# Nanobody mutations against a Cytophagales plasmid stabilization system protein

The target, a plasmid stabilization system protein from Cytophagales: MNLIWEPDAKEDVRLIYAQLYDHSPALADDWSDELEKKVTTLLNFPEMGRLVPELQIRFIREVFVRRFRLVYQYQDNVVRVLAIRPMGRPLGKI

The starting nanobody (VHH): QVQLQESGGGLVQPGGSLRLSCAASGGSNSIAVLSWVRQAPGEGREWVSSIRLRDGATFYADSVKGRFTIARDNVKNTLYLLMDSLKSDDTAVYYCAKGLNFGGHYIFIHWGQGTQVTVSS

Structure prediction before any mutation:
Amino acid sequence: MNLIWEPDAKEDVRLIYAQLYDHSPALADDWSDELEKKVTTLLNFPEMGRLVPELQIRFIREVFVRRFRLVYQYQDNVVRVLAIRPMGRPLGKI
Amino acid sequence: QVQLQESGGGLVQPGGSLRLSCAASGGSNSIAVLSWVRQAPGEGREWVSSIRLRDGATFYADSVKGRFTIARDNVKNTLYLLMDSLKSDDTAVYYCAKGLNFGGHYIFIHWGQGTQVTVSS
């Protein structure tokens, strides 16, 4: 199982972590630990995420980490993290 | 806000030694790494070394193995890079960085301002 982080998804992590850290270092650290655990679970169960309902693309899925959507593609033994987006808002450009 | 402040850079002759320090305040988590990353003039950033906060495991780029040692003082929250047998191609600005490790991928989230290391005869 191969894991790929798209550059935009890495930037999403950096920005979200920084915002959480400015509010509470403990909140940022808890979120990042939960994100790591979720990614590890995805590598074992890559089809666990539901298909993204606002896209008609068959391989794009999501799971949740606290109040954020982890948007990924699973194809050909590759988990590709595409974006991390807030819950309760439209997904926007992927 | 995480504060990262490097010090200890300078001018040194080939074969010499330097010790870089980075005051790195803030809490730790299980996936966090503290790292040294360098940038030579006109080049991209090159990862040098990391120490994982949860267990103290150390990692080095091939270009520095056997010459550089990373260490952390958990009481003082200080990251060190001990550089021995310095060569001219070690000349760079050295940055202290806090990163997160997700399945073998580092995502660097906080950076210091850098300290200049110059190795010349």
């Amino acid at each position: 199982m191969n894991l790929i982080w798209e550059p935009d998804a890495k930037e999403d992590v950096r920005l979200i972590y920084a915002q959480l850290y400015d509010h509470s270092p403990a909140l940022a650290d808890d979120w990042s630990d939960e994100l790591e655990k979720k990614v590890t679970t995805l590598l074992n169960f890559p089809e666990m995420g539901r298909l993204v309902p606002e896209l008609q693309i068959r391989f794009i899925r999501e799971v949740f980490v606290r109040r954020f959507r982890l948007v990924y593609q699973y194809q050909d033994n590759v988990v590709r993290v595409l974006a991390i987006r807030p819950m309760g808002r439209p997904l926007g450009k992927i | 806000q995480v504060q990262l402040q490097e010090s200890g850079g300078g001018l040194v002759q080939p074969g010499g030694s330097l010790r870089l320090s980075c005051a790195a305040s803030g809490g730790s988590n299980s996936i966090a790494v503290l790292s040294w990353v360098r940038q030579a003039p006109g080049e991209g950033r090159e990862w040098v070394s990391s120490i994982r906060l949860r267990d103290g495991a150390t990692f080095y780029a091939d270009s520095v193995k056997g010459r550089f040692t990373i260490a952390r003082d958990n009481v003082k929250n200080t990251l060190y890079l001990l550089m021995d047998s310095l060569k001219s191609d070690d000349t760079a600005v050295y940055y202290c960085a806090k990163g997160l490790n997700f399945g073998g991928h580092y995502i660097f989230i906080h950076w210091g301002q850098g300290t200049q290391v110059t190795v010349s005869s």

The target site combines helical residues between K10 and L43 with strand residues L3 and W5. The binder's CDR1 meets a polar patch formed by target D29, S32, D33 and E36, while its CDR3 covers a more hydrophobic surface that includes target W5, V13, Y17 and L35. Numbering is sequential along each chain rather than by an antibody scheme. All structures and outcomes here are computed, not measured.

## I107->V

What does shortening this CDR3 side chain do? Predicted binding is about the same, so the start remains the running best. Valine keeps isoleucine's packing against target K10 and V13 but not W5, suggesting that this W5 contact is dispensable.

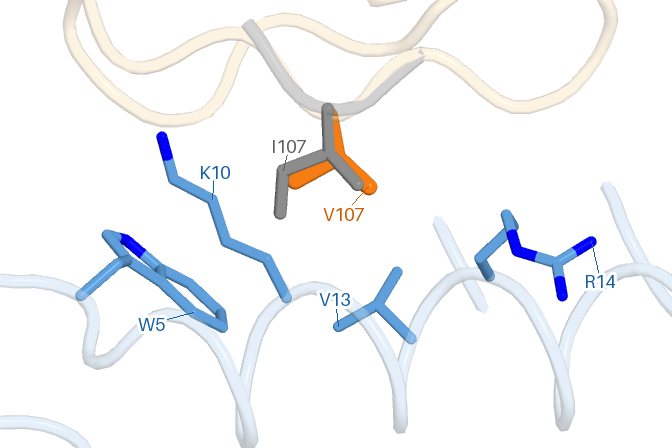
I107->V, with the old side chain gray, the new one orange, and target W5, K10, V13 and R14 blue. Dashes in these pictures mark polar contacts in a single prediction; a bond that most other predictions lack is treated as absent in the text.

## Y106->R

How does arginine fare here in CDR3? The modelled interaction gets weaker. Either residue only grazes target K10, but binder L100 loses its packing on target Y17, and binder I109 on target R14, so the cost may be indirect.

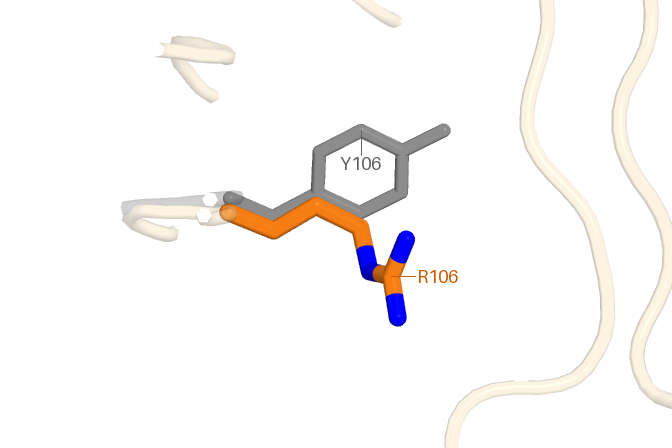
Y106->R, with no target residue near enough to draw.

## L100->W/Y106->N/F108->L/I109->L

What follows from these four CDR3 mutations? Predicted binding is much weaker. In the running best, binder L100 and I109 both rest on target Y17. The new design cannot be placed reliably, so its contacts offer no explanation.

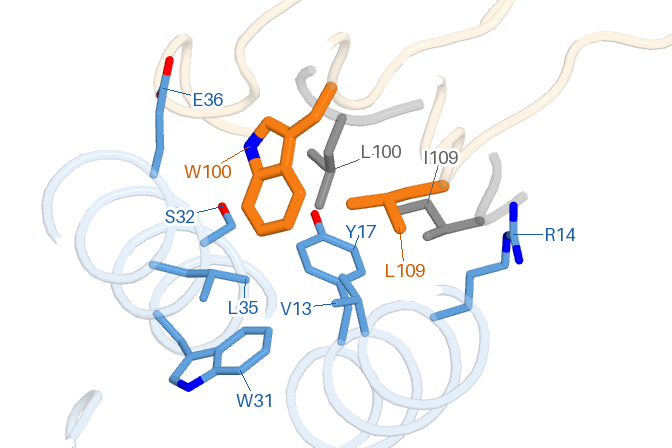
L100->W/I109->L, with target residues including R14, Y17 and S32.

## G103->H

What if this CDR3 glycine gains a side chain? Predicted binding is stronger, and this design becomes the running best. Glycine has no lasting contact, whereas histidine hydrogen-bonds to target E36 and T40 and packs against T40 and L43. Its polar ring probably suits a spot where polar and hydrophobic groups meet.

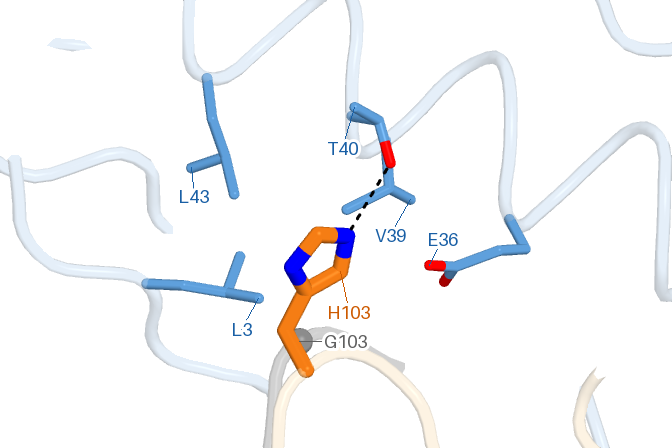
G103->H, with target L3, E36, V39, T40 and L43.

## S28->G/K98->E/L100->E/F102->Y

How does this mix of CDR1 and CDR3 mutations compare? The modelled interaction gets far weaker, with no dependable pose. In the running best, binder S28 hydrogen-bonds to target D29, L100 lies against target Y17 and S32, and F102 nestles among target W5, V13, L35 and E36. Added charge or polarity may suit the packing sites poorly, but no mutation is isolated.

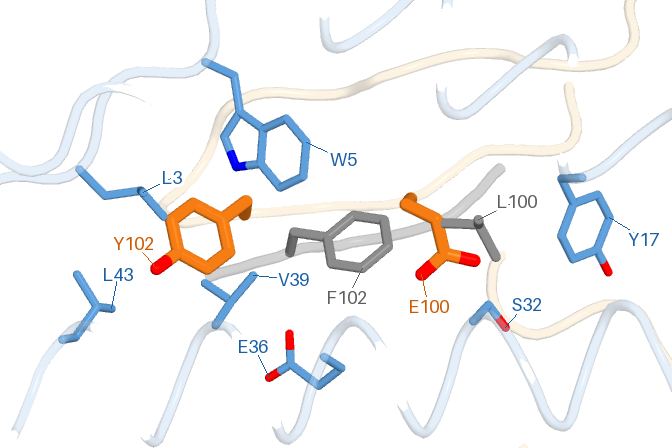
L100->E/F102->Y laid onto the earlier design's pose, with target residues including W5, Y17, S32 and E36.

## N29->R/L100->V/H103->I/Y106->Q

What comes of these mutations across both loops? Predicted binding is far weaker. Binder R29 gains a salt bridge with target D30 but lacks asparagine's hydrogen bond to target S32. Binder V100 no longer reaches target Y17, and I103 keeps histidine's packing without its hydrogen bonds. Together, the losses seem to outweigh the gain.

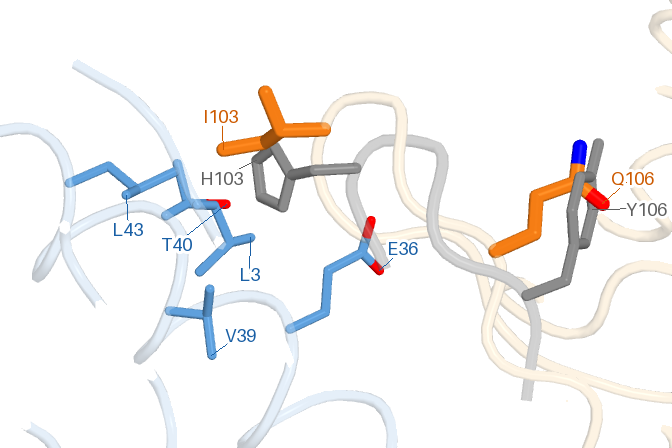
H103->I/Y106->Q, with target L3, E36, V39, T40 and L43.

## S30->A

Does removing this CDR1 hydroxyl matter? Yes, the modelled interaction gets weaker. Serine hydrogen-bonds to target D33 through both backbone and side chain. Alanine keeps only the backbone bond, which suggests that the hydroxyl is a useful partner for the carboxylate.

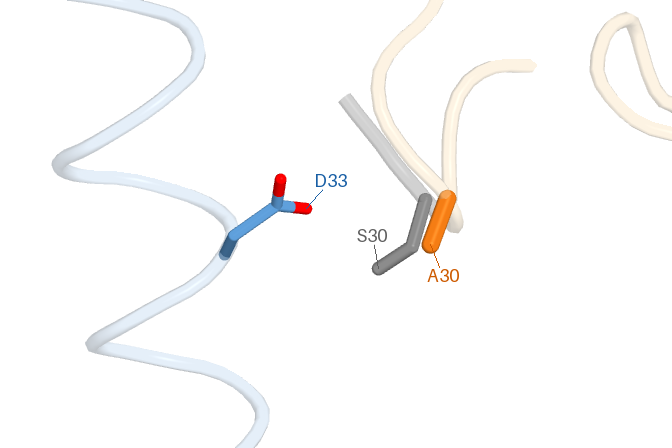
S30->A beside target D33.

## G27->Y/N29->V/L100->I/F108->R

What happens with two mutations each in CDR1 and CDR3? Much weaker binding is predicted, and the binder's placement is uncertain. Valine cannot reproduce the side-chain hydrogen bond from binder N29 to target S32, and isoleucine may fit target Y17 differently from leucine, but the cause is unresolved.

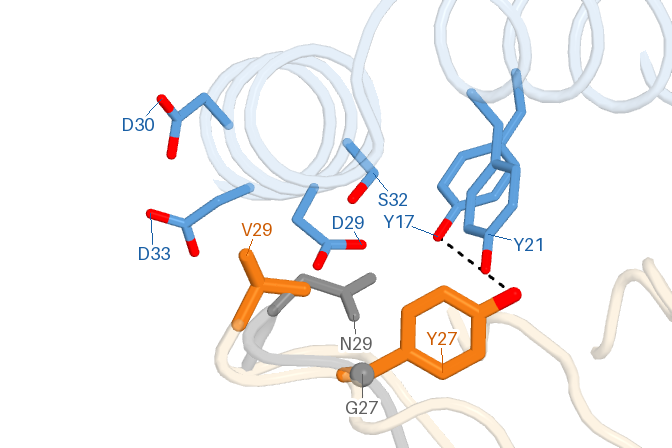
G27->Y/N29->V, with target residues including Y21, D29 and S32.

## N101->F

How does an aromatic ring do at this CDR3 position? Predicted binding is weaker. Asparagine brushes target E36, while phenylalanine finds no steady partner. Binder F102 also loses target V13, and binder I107 loses target W5. The loop may shift, though these contacts do not clearly explain the result.

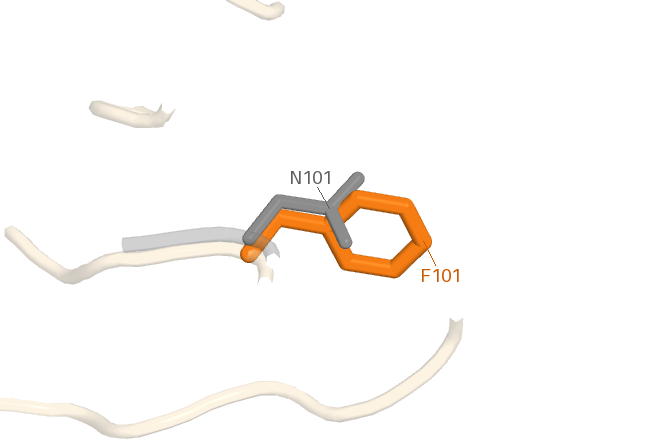
N101->F, with no target residue within drawing range.

## N29->S/I31->V

What do two smaller CDR1 side chains bring? The modelled interaction gets stronger, and both mutations join the running best. Binder S29 retains the contacts with target D29 and S32 and adds a hydrogen bond to target D33. Binder V31 packs against target S32 and E36 as isoleucine does. Elsewhere, binder I107 gains target R14 and F102 loses target V13. The new bond may help, but neither mutation is tested alone.

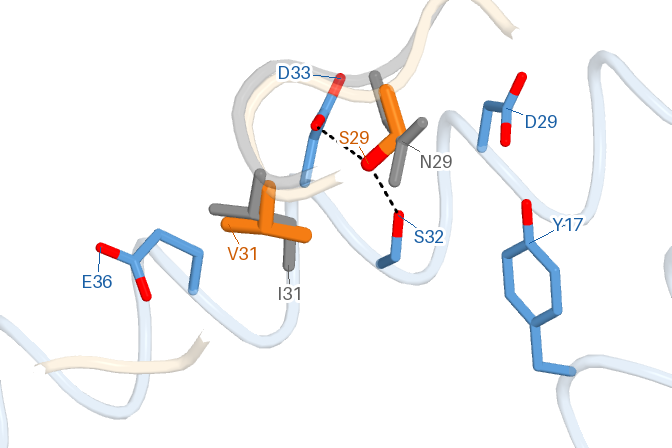
N29->S/I31->V, with target Y17, D29, S32, D33 and E36.

## G27->T/L100->D

What about threonine in CDR1 with aspartate in CDR3? Predicted binding is much weaker. Binder T27 only skims the target. Binder D100 hydrogen-bonds to target S32 but gives up leucine's packing against target Y17 and S32, while binder S28 and S29 lose hydrogen bonds. A carboxylate is plausibly a poor substitute beside an aromatic ring.

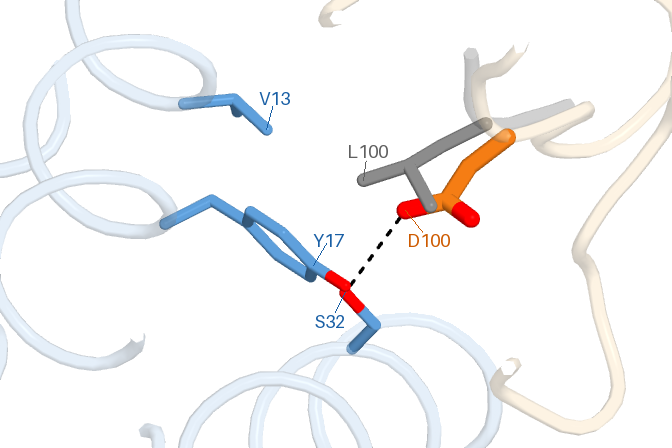
L100->D, with target V13, Y17 and S32.

## G27->T/S30->T

How do two CDR1 threonines compare? The modelled interaction is essentially unchanged, and neither is kept. Binder T30 preserves serine's hydrogen bonds to target D33 and adds packing there, while T27 remains marginal. Since G27->T is tolerated here, L100->D is the likelier cause of the preceding design's loss.

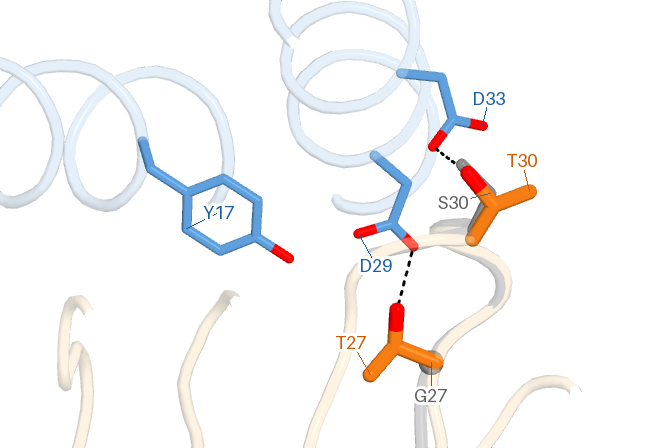
G27->T/S30->T, with target Y17, D29 and D33.

## G99->A/N101->D/I109->V/H110->Y

What results from mutating both ends of CDR3? Stronger binding is predicted, and all four mutations enter the running best. Binder Y110 packs against target Y17 and A18, where histidine has no steady contact, and binder K98 gains a hydrogen bond to target Y17. Contacts at the other mutated positions are unchanged, though binder S29 loses target D33 and I107 loses target R14. Fuller coverage of Y17 may explain the gain, but the credit belongs to the set.

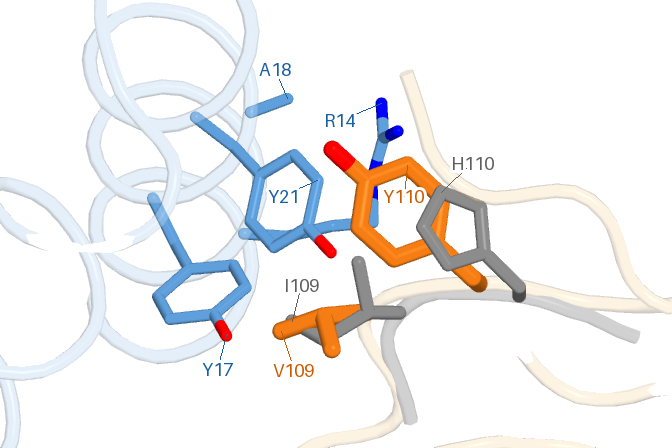
I109->V/H110->Y, with target R14, Y17, A18 and Y21.

## Y106->N/I107->N

How do neighbouring asparagines fare in CDR3? The modelled interaction weakens. Binder position 106 still just grazes target K10. Binder N107 hydrogen-bonds to that lysine's backbone but lacks isoleucine's packing on target W5 and V13. Because valine is tolerated here without touching W5, losing the nonpolar contact with V13 may matter more.

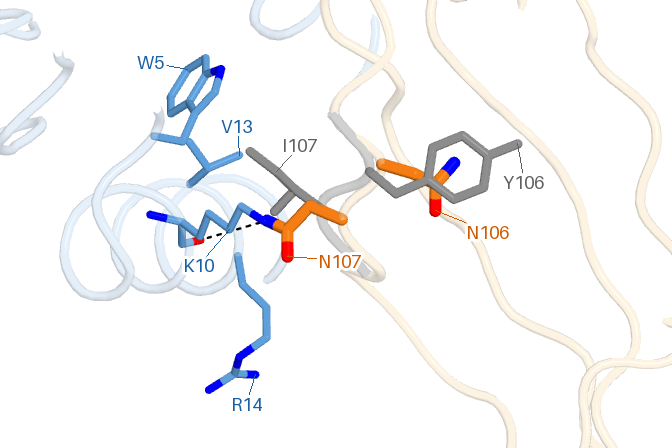
Y106->N/I107->N, with target W5, K10, V13 and R14.

## L100->W/I107->L

What if two CDR3 residues change but stay hydrophobic? Predicted binding is far weaker, and no reliable pose emerges. Binder L100 ordinarily fits against target Y17 and S32, and I107 against target W5, K10 and V13. Tryptophan may be too bulky, although I107->L could also contribute.

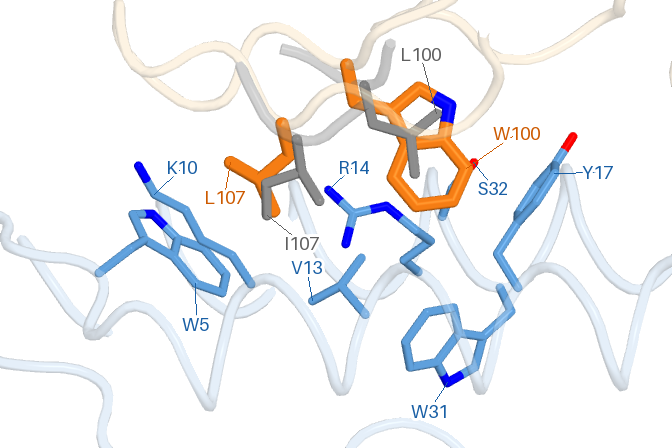
L100->W/I107->L, with target residues including W5, V13, Y17 and S32.

## F102->S

What does trading this CDR3 ring for a hydroxyl do? The modelled interaction gets much weaker. Phenylalanine packs against target W5, L35 and E36. Serine hydrogen-bonds to W5 and E36 but packs only against W5, and CDR1 loses contacts with target D29. The new bonds apparently cannot replace a large hydrophobic surface.

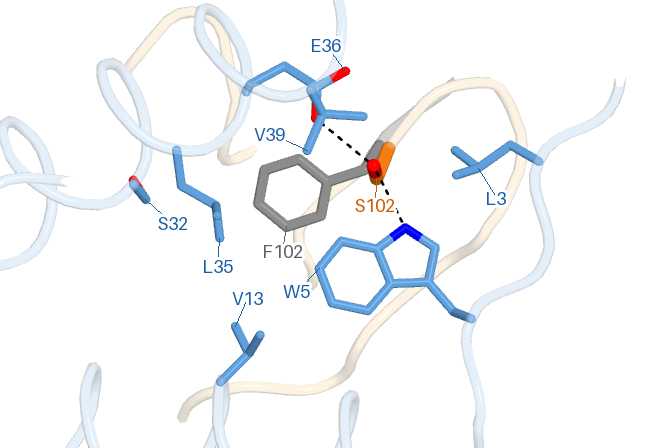
F102->S, with target residues including W5, L35 and E36.

## S28->R

How does a positive charge do here in CDR1? Predicted binding holds about level, and the running best stands. Arginine keeps serine's backbone hydrogen bond to target D29, adds packing on target A26 and D29, and forms a salt bridge with target D30. The cost of ordering and desolvating arginine may offset these contacts.

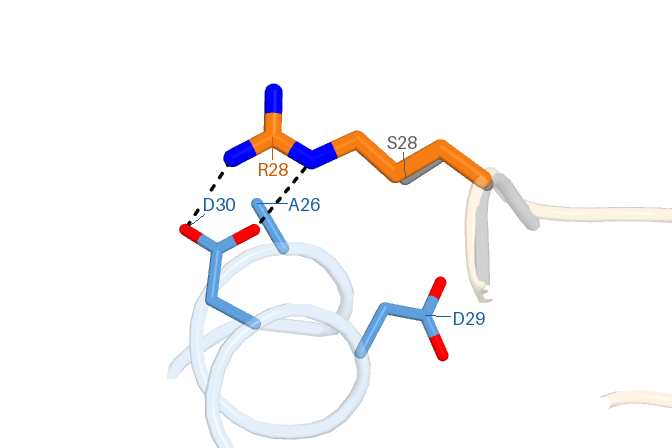
S28->R, with target A26, D29 and D30.

## G26->E/S28->N/S30->D/F102->R

What follows from three CDR1 mutations and a CDR3 arginine? Far weaker binding is predicted, with no trustworthy pose. Aspartate in place of binder S30 might repel target D33, and arginine might sit poorly where binder F102 meets target W5 and L35. Neither effect is isolated.

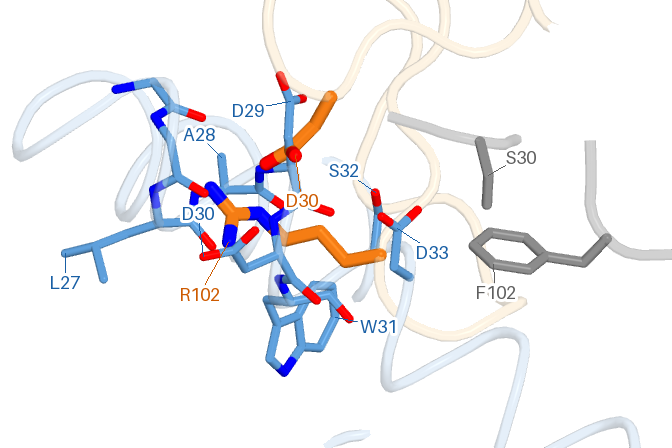
S30->D/F102->R laid onto the earlier design's pose, with target residues including D29, D30, S32 and D33.

## V33->A/H103->N/H105->Q/I107->V

What happens when two aliphatic residues shrink and two histidines become amides? The modelled interaction gets weaker. Binder N103 lacks histidine's hydrogen bonds to target E36 and T40 and only brushes that patch. Binder Q105 keeps target W5 but loses the packing and hydrogen bond with target L3. Binder position 33 has no steady contact either way, and I107->V alone is neutral in the starting design, so the histidine replacements are the likelier cause.

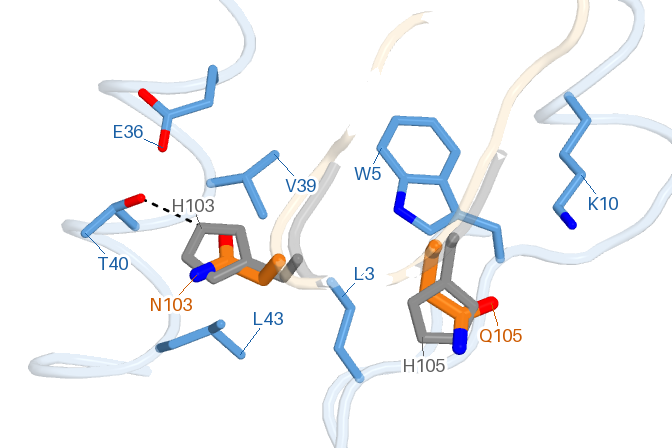
H103->N/H105->Q, with target residues including L3, W5, E36 and T40.

## What this target wants from a binder

The overall best design carries N29->S/I31->V/G99->A/N101->D/G103->H/I109->V/H110->Y. Its predicted binding is much stronger than the start's, and its interface is modelled with confidence.

Its sequence: QVQLQESGGGLVQPGGSLRLSCAASGGSSSVAVLSWVRQAPGEGREWVSSIRLRDGATFYADSVKGRFTIARDNVKNTLYLLMDSLKSDDTAVYYCAKALDFHGHYIFVYWGQGTQVTVSS

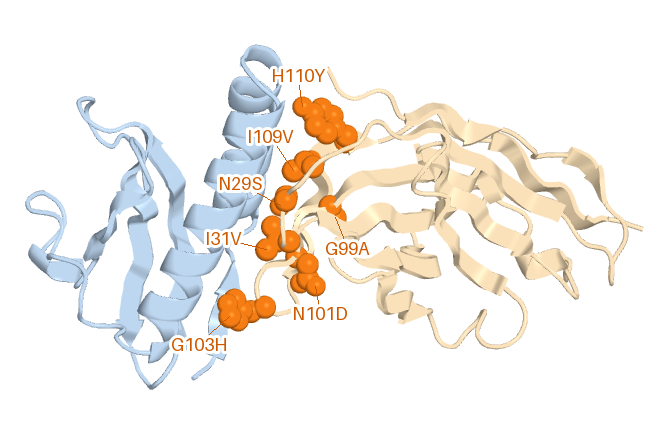
The whole final complex, with the target pale blue, the binder pale orange, and side chains that differ from the start as orange spheres.

In CDR3, the predictions favor well-fitted hydrophobic side chains: F102 against target W5 and L35, L100 against target Y17, and isoleucine or valine at 107 against target K10 and V13. Every design that replaces binder L100 has much weaker predicted binding, though each also carries other mutations. Binder V109 and Y110, favored as part of a set, cover target R14, Y17 and A18.

Where packing and hydrogen bonding meet, the predictions favor histidine: binder H103 at target E36, T40 and L43 and, less certainly, H105 at target L3 and W5. In CDR1 they favor small hydroxyl-bearing residues facing the acidic patch, especially serine or threonine at 30 beside target D33.

The predictions argue against removing that hydroxyl, the ring at binder 102 or the nonpolar packing at 100 and 107. They also disfavor N101->F and Y106->R, although both positions scarcely meet the target. An extra hydrogen bond or salt bridge does not by itself ensure stronger predicted binding, particularly when it comes at the expense of packing.